Target, the HTH-type transcriptional regulator AscG from unclassified Candidatus Hydrogenedentes (possibly one domain of it): MRALDADIGLVAGYHYTPQLLRQSPKITAIAYMNDLLAIGGMRYLSERQIPIPKRLSVTGFDDLCLDSVANPENRLGDFVTPALTTVRTPLHEMGWSTMQLLVEMVKKQEGRQSLPTLIFEPELIIRESTAPPHQ

Starting binder, a nanobody: QVQLQESGGGLVQPGGSLRLSCAASGSIDDNYFMGWYRQDPGKGRELVALILTTPFDLYAGSVKGRFTISRDNAKNTVYLEMSSLKPEDTAVYYCNAGLYEGYYGSENFWGQGTQVTVSS

The site spans target helices bearing Ala6, Asp7, Leu10, Arg43 and Phe79, and loops including Leu64 to Ser68. Numbering is sequential along each chain, without an antibody scheme. All structures here are modelled, so every effect on binding is a prediction. Each trial mutates the current lead, initially the starting binder, and only an improvement replaces it.

## Trial 1

Problem: Would the Phe33→Leu, Leu50→Tyr variant be predicted to bind less well than the current lead?

Solution: Yes, far less well. CDR1's Phe33 and CDR2's Leu50 both rest against target Leu66, and Phe33 also meets target Ala6. The variant has no reliable pose; swapping small and large side chains may spoil this hydrophobic fit.

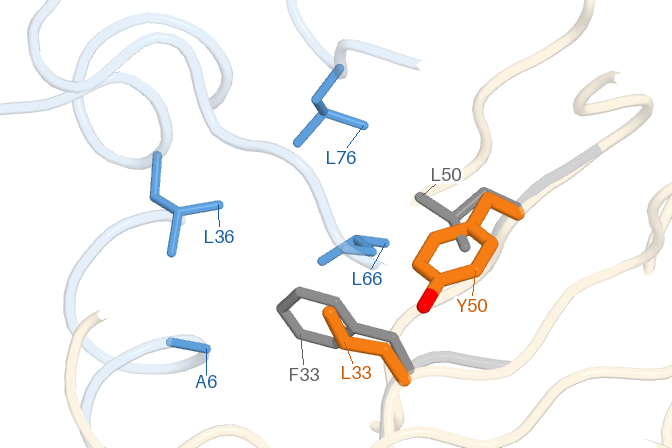
Phe33→Leu and Leu50→Tyr overlaid on the earlier pose near target Ala6 and Leu66, with old side chains gray, new ones orange and target residues blue. The close-ups each come from a single predicted structure, whose polar contacts are dashed; the text goes by what most predictions agree on, which may be fewer bonds.

## Trial 2

Problem: I'm curious: does Asn31→Thr leave the modelled target bound more firmly?

Solution: No, about as firmly. In CDR1, Asn31 has no lasting contact, and threonine only grazes target Arg2.

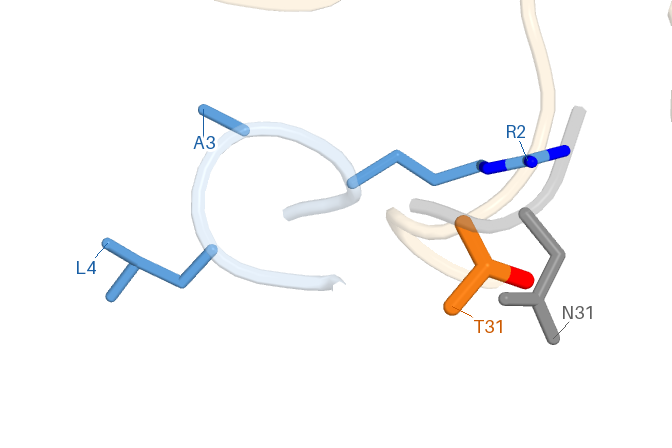
Asn31→Thr near target Arg2, Ala3 and Leu4.

## Trial 3

Problem: Weaker or stronger in prediction: the binder with Asn31→Ser and Leu99→Ile?

Solution: Neither. Position 31 and CDR3's position 99 lack steady contacts before and after. The pose shifts and binder Tyr100 leaves target Leu36, at no apparent cost.

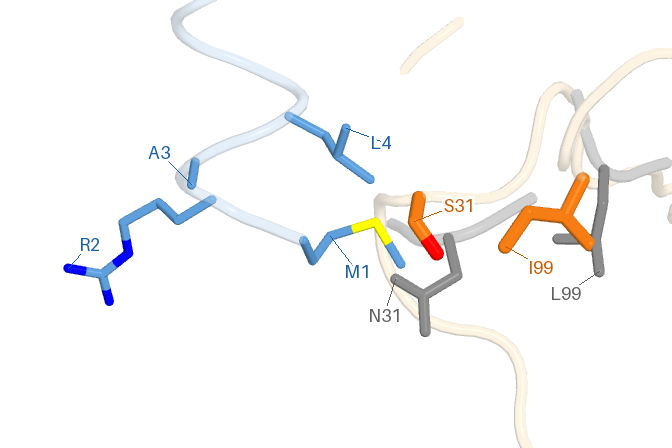
Asn31→Ser and Leu99→Ile near target Met1 through Leu4.

## Trial 4

Problem: Judge the Leu99→Gln, Glu101→Met variant: does predicted binding drop?

Solution: No, it holds steady. Neither CDR3 position engages the target in either form, which probably explains why such different chemistry is tolerated.

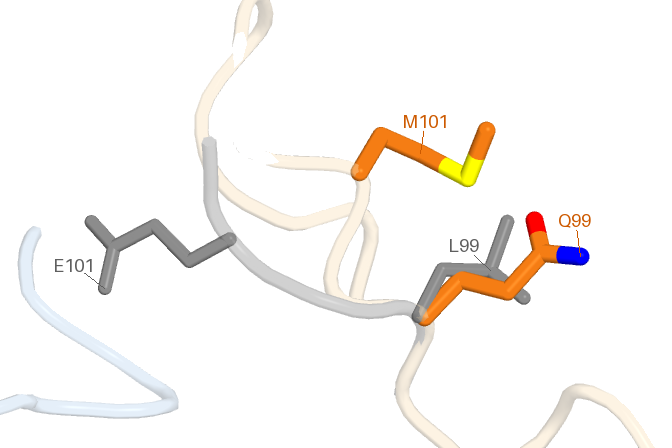
Leu99→Gln and Glu101→Met, with the old binder overlaid on the new pose and no target residue close enough to draw.

## Trial 5

Problem: In your view, is Asn108→Glu expected to make the binder stick better?

Solution: No, much worse. CDR3's Asn108 hydrogen-bonds to the backbone of target Leu66, whereas the variant finds no dependable pose. Glutamate is longer, cannot donate a hydrogen bond and may be repelled by target Asp67.

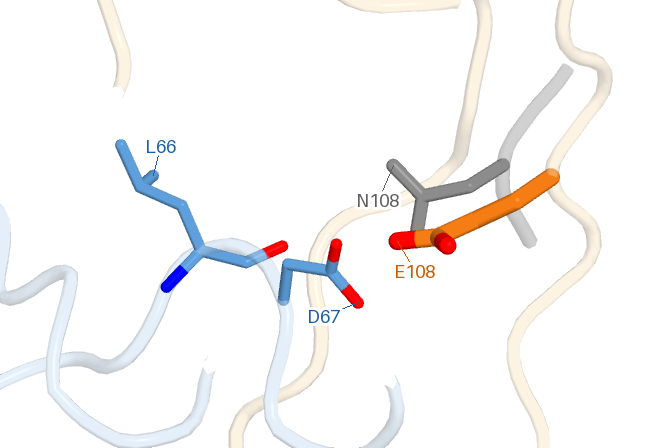
Asn108→Glu near target Leu66 and Asp67.

## Trial 6

Problem: Would Leu52→Ile lower the computed affinity?

Solution: No, it stays about level. Both hydrophobic isomers pack against target Leu10 from CDR2. Around target Arg43, binder Pro55 gains packing while binder Asp57 loses a hydrogen bond.

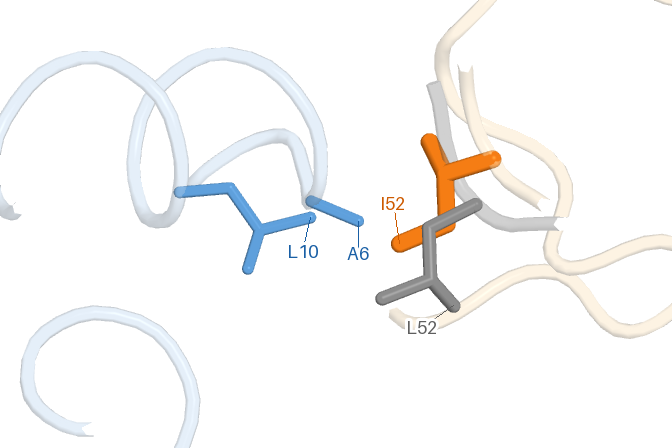
Leu52→Ile near target Ala6 and Leu10.

## Trial 7

Problem: Does Gly105→Val leave the target more firmly held in the model?

Solution: Yes, more firmly. CDR3's Gly105 has no stable contact. Valine packs against target Leu66, pairs backbone to backbone with target Cys65 and adds a backbone hydrogen bond with target Ser68. Its branched side chain may steady the loop while covering hydrophobic surface, apparently outweighing binder Arg45's lost bonds to target Asn71 and Asn74. Val105 is carried forward.

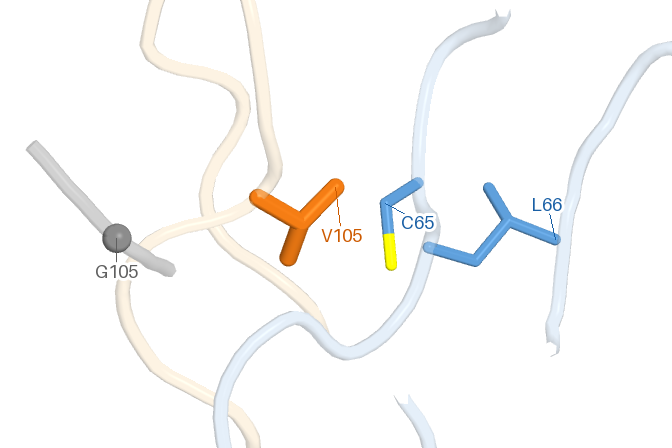
Gly105→Val near target Cys65 and Leu66, with the old binder overlaid on the new pose.

## Trial 8

Problem: With Leu58→Ile, is predicted binding weaker or stronger?

Solution: Stronger. Both side chains lie against target Phe79 and Val80 from CDR2, so the contacts do not explain the gain. Ile58 joins the current lead.

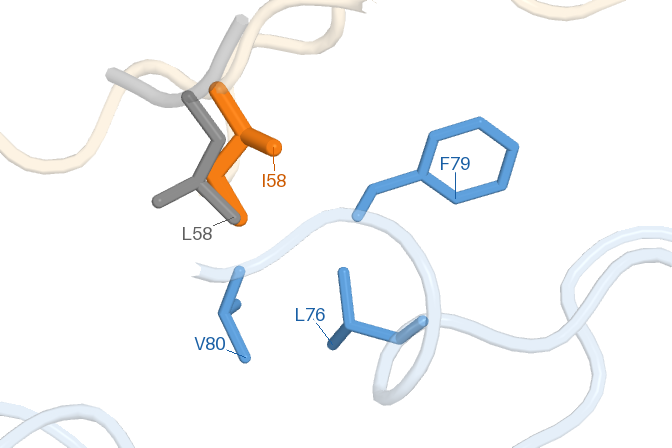
Leu58→Ile near target Leu76, Phe79 and Val80.

## Trial 9

Problem: Consider Ile58→Val with Tyr103→Asp: does modelled binding drop?

Solution: Yes, steeply. The pose shifts, and Val58 keeps target Phe79 but loses target Val80. In CDR3, Tyr103 only brushes target Asp62, Leu64 and Leu91; aspartate sets a negative charge against Asp62. Repulsion is plausible, though neither mutation is tested alone.

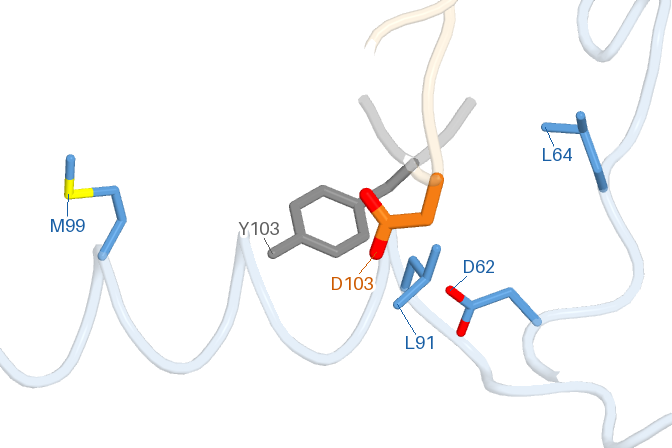
Tyr103→Asp near target Asp62, Leu64 and Leu91.

## Trial 10

Problem: Do Thr53→Ser, Thr54→Glu and Ile58→Val together improve the predicted grip?

Solution: Yes, they improve it. In CDR2, Ser53 keeps threonine's hydrogen bond and packing with target Asp7 but releases target Ala6, while position 54 still only skims Asp7. Val58 trades target Val80 for Leu76, retaining Phe79. An unfavorable approach between binder Asp30 and target Asp7 also disappears. Credit cannot be divided, but valine's presence here casts more suspicion on Asp103 in trial 9. All three mutations are kept.

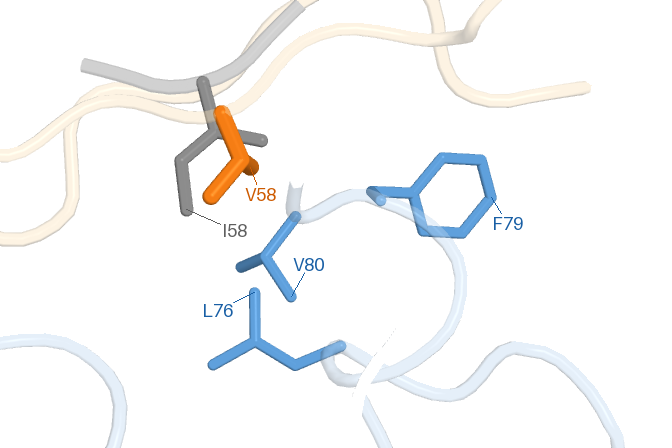
Ile58→Val near target Leu76, Phe79 and Val80.

## Trial 11

Problem: Would the Met34→Leu, Tyr59→His variant be expected to bind less well?

Solution: No, it would bind better. CDR1's position 34 stays out of steady contact, and CDR2's position 59 keeps its backbone-to-backbone hydrogen bond with target Phe79. The contacts leave the gain unexplained. Both mutations enter the current lead.

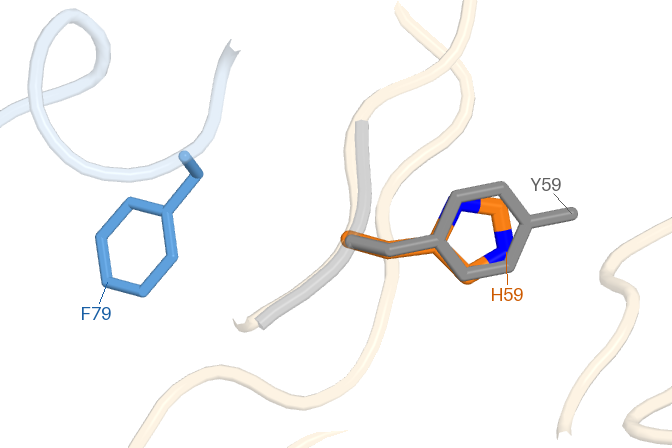
Tyr59→His beside target Phe79.

## Trial 12

Problem: I'd appreciate your insight: does Leu52→Asn tighten the computed hold?

Solution: No, it loosens it greatly. Leu52 now nestles among target Leu10, Ile39 and Leu76. Asparagine exchanges that packing for a hydrogen bond to target Asp7. Since isoleucine was tolerated, this position seems to need a hydrophobic side chain.

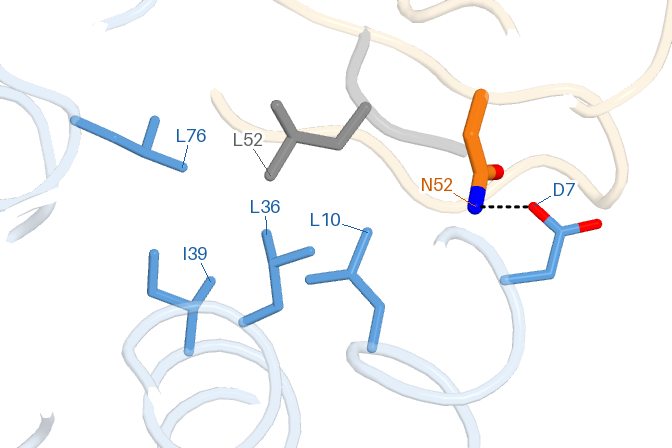
Leu52→Asn among target Asp7, Leu10, Ile39 and Leu76.

## Trial 13

Problem: Weaker or stronger, as modelled: the binder with Asp29→Ser?

Solution: Neither. CDR1's Asp29 forms a salt bridge with target Arg2, which serine scarcely reaches. The bridge seems dispensable, perhaps because water competes for both charges.

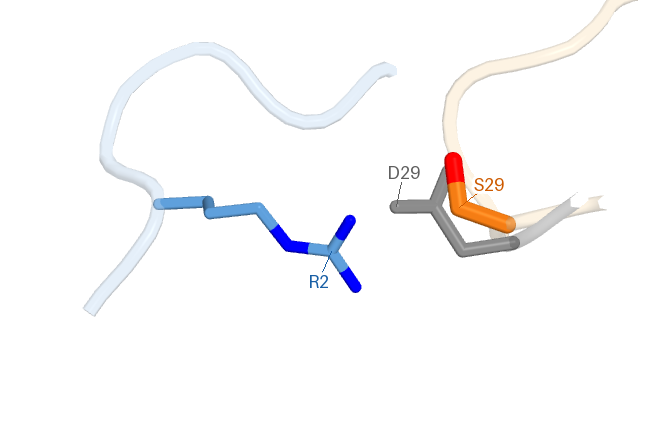
Asp29→Ser beside target Arg2.

## Trial 14

Problem: Judge Asp29→Arg, Val58→Ile and Tyr100→Asp together: does predicted binding fall?

Solution: Yes, sharply. Arg29 loses the bridge to target Arg2, and Ile58 keeps target Phe79 but not Leu76. CDR3's Tyr100 covers target Ala6, Leu36 and Leu64, whereas aspartate barely meets the first two. Replacing that ring with a charge is the likeliest cause, as Ile58 and loss of the bridge were both tolerated earlier.

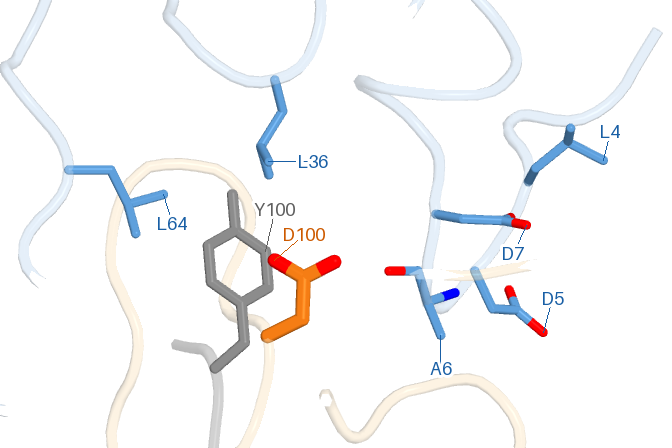
Tyr100→Asp near target Ala6, Leu36 and Leu64.

## Trial 15

Problem: What is your view: should Ser53→Gly, His59→Tyr and Tyr103→Gly make the modelled binder stick better?

Solution: No, they make it worse. Gly53 gives up the hydrogen bond to target Asp7, Tyr59 loses the backbone bond to target Phe79, and position 103 remains marginal. Either lost bond could matter, as could the flexibility of two glycines.

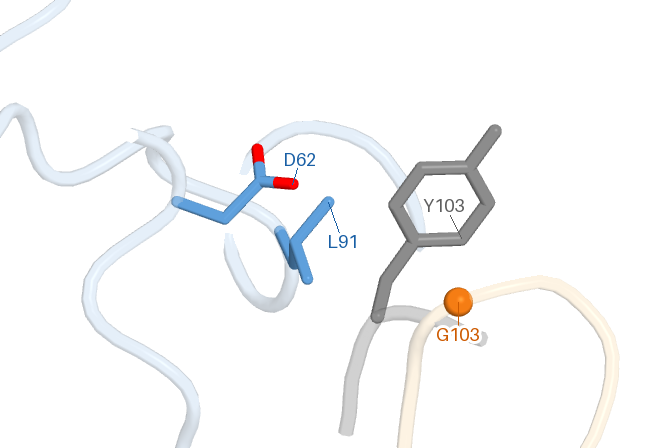
Tyr103→Gly near target Asp62 and Leu91.

## Trial 16

Problem: Would Ser53→Lys with Leu99→Ile be predicted to bind less well?

Solution: Yes, less well. Lysine touches target Asp7 but, despite its opposite charge, does not replace serine's hydrogen bond. Ile99 merely grazes target Arg2 and was tolerated in trial 3, so the missing hydroxyl is the stronger suspect.

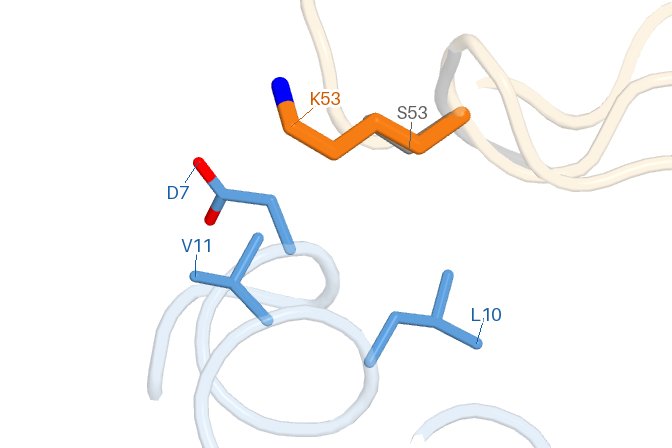
Ser53→Lys near target Asp7, Leu10 and Val11.

## Trial 17

Problem: I wonder whether Val58→Leu, His59→Tyr and Val105→Ile give a firmer predicted hold.

Solution: No, a far weaker one. Leu58 trades target Leu76 for Val80. Ile105 still meets target Leu66, but the backbone bonds from position 105 to target Cys65 and from position 59 to target Phe79 both vanish. Tyr59 made its bond in earlier designs, so the added bulk may be displacing the binder collectively.

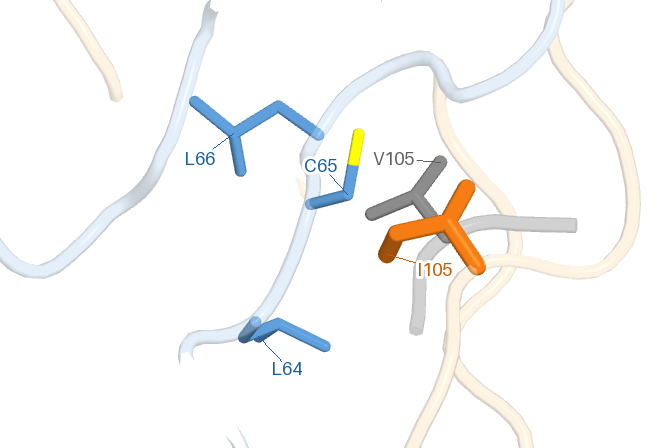
Val105→Ile near target Leu64, Cys65 and Leu66.

## Trial 18

Problem: Weaker or stronger by prediction: Phe33→His, Leu52→Tyr and Phe56→Ala together?

Solution: Much weaker. In the current lead, Phe33 covers target Ala6, Leu36 and Leu66, Leu52 fills its hydrophobic niche, and CDR2's Phe56 lies across target Leu10, Tyr14, Gly40 and Arg43. The variant yields no trustworthy pose. Added polarity, crowding and a lost ring could each contribute.

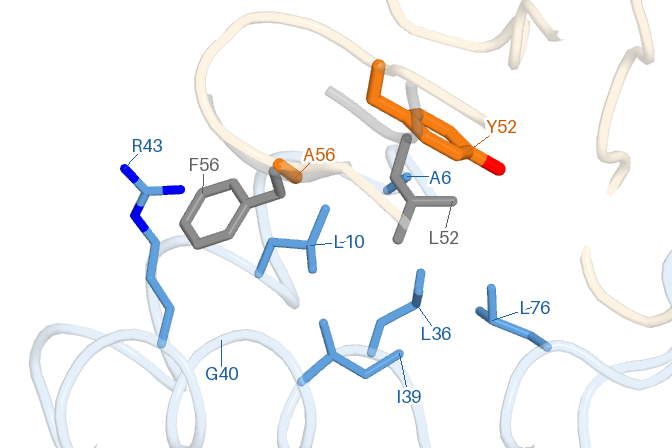
Leu52→Tyr and Phe56→Ala overlaid on the earlier pose near target Leu10, Ile39, Gly40 and Arg43.

## What the predictions favor

The best design comes from trial 11 and carries Met34→Leu, Thr53→Ser, Thr54→Glu, Leu58→Val, Tyr59→His and Gly105→Val. It is predicted to bind far better than the start, with a confidently modelled interface.

Its sequence: QVQLQESGGGLVQPGGSLRLSCAASGSIDDNYFLGWYRQDPGKGRELVALILSEPFDVHAGSVKGRFTISRDNAKNTVYLEMSSLKPEDTAVYYCNAGLYEGYYVSENFWGQGTQVTVSS

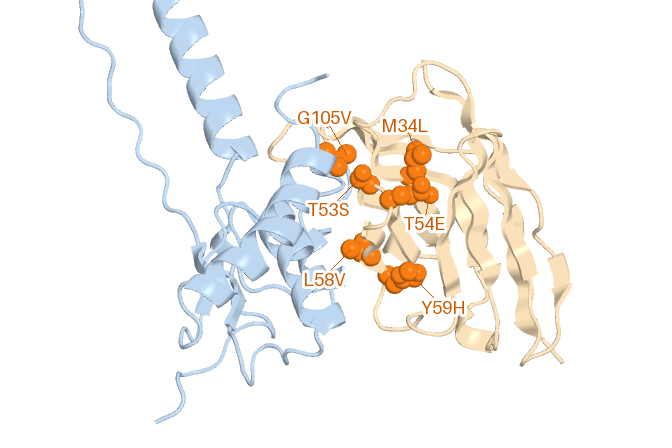
The final complex, with the target pale blue, the binder pale orange and side chains that differ from the start as orange spheres.

The predictions favor hydrophobic cover for this target: binder Phe33, Leu50 and Val105 around target Leu66, leucine or isoleucine at binder position 52 against target Leu10, and a β-branched valine or isoleucine at 58 against target Phe79. The rings of binder Phe56 and Tyr100 look worth keeping, although neither was changed alone.

They also favor a few well-placed hydrogen bonds: a small hydroxyl side chain at binder position 53 for target Asp7, binder Asn108 for the target's Leu66 backbone, and backbone pairing of binder positions 59 and 105 with target Phe79 and Cys65. Binder positions 29, 31, 99 and 101 appear tolerant. They disfavor a polar residue at 52, glutamate at 108 and, less certainly, aspartate at 100 or 103.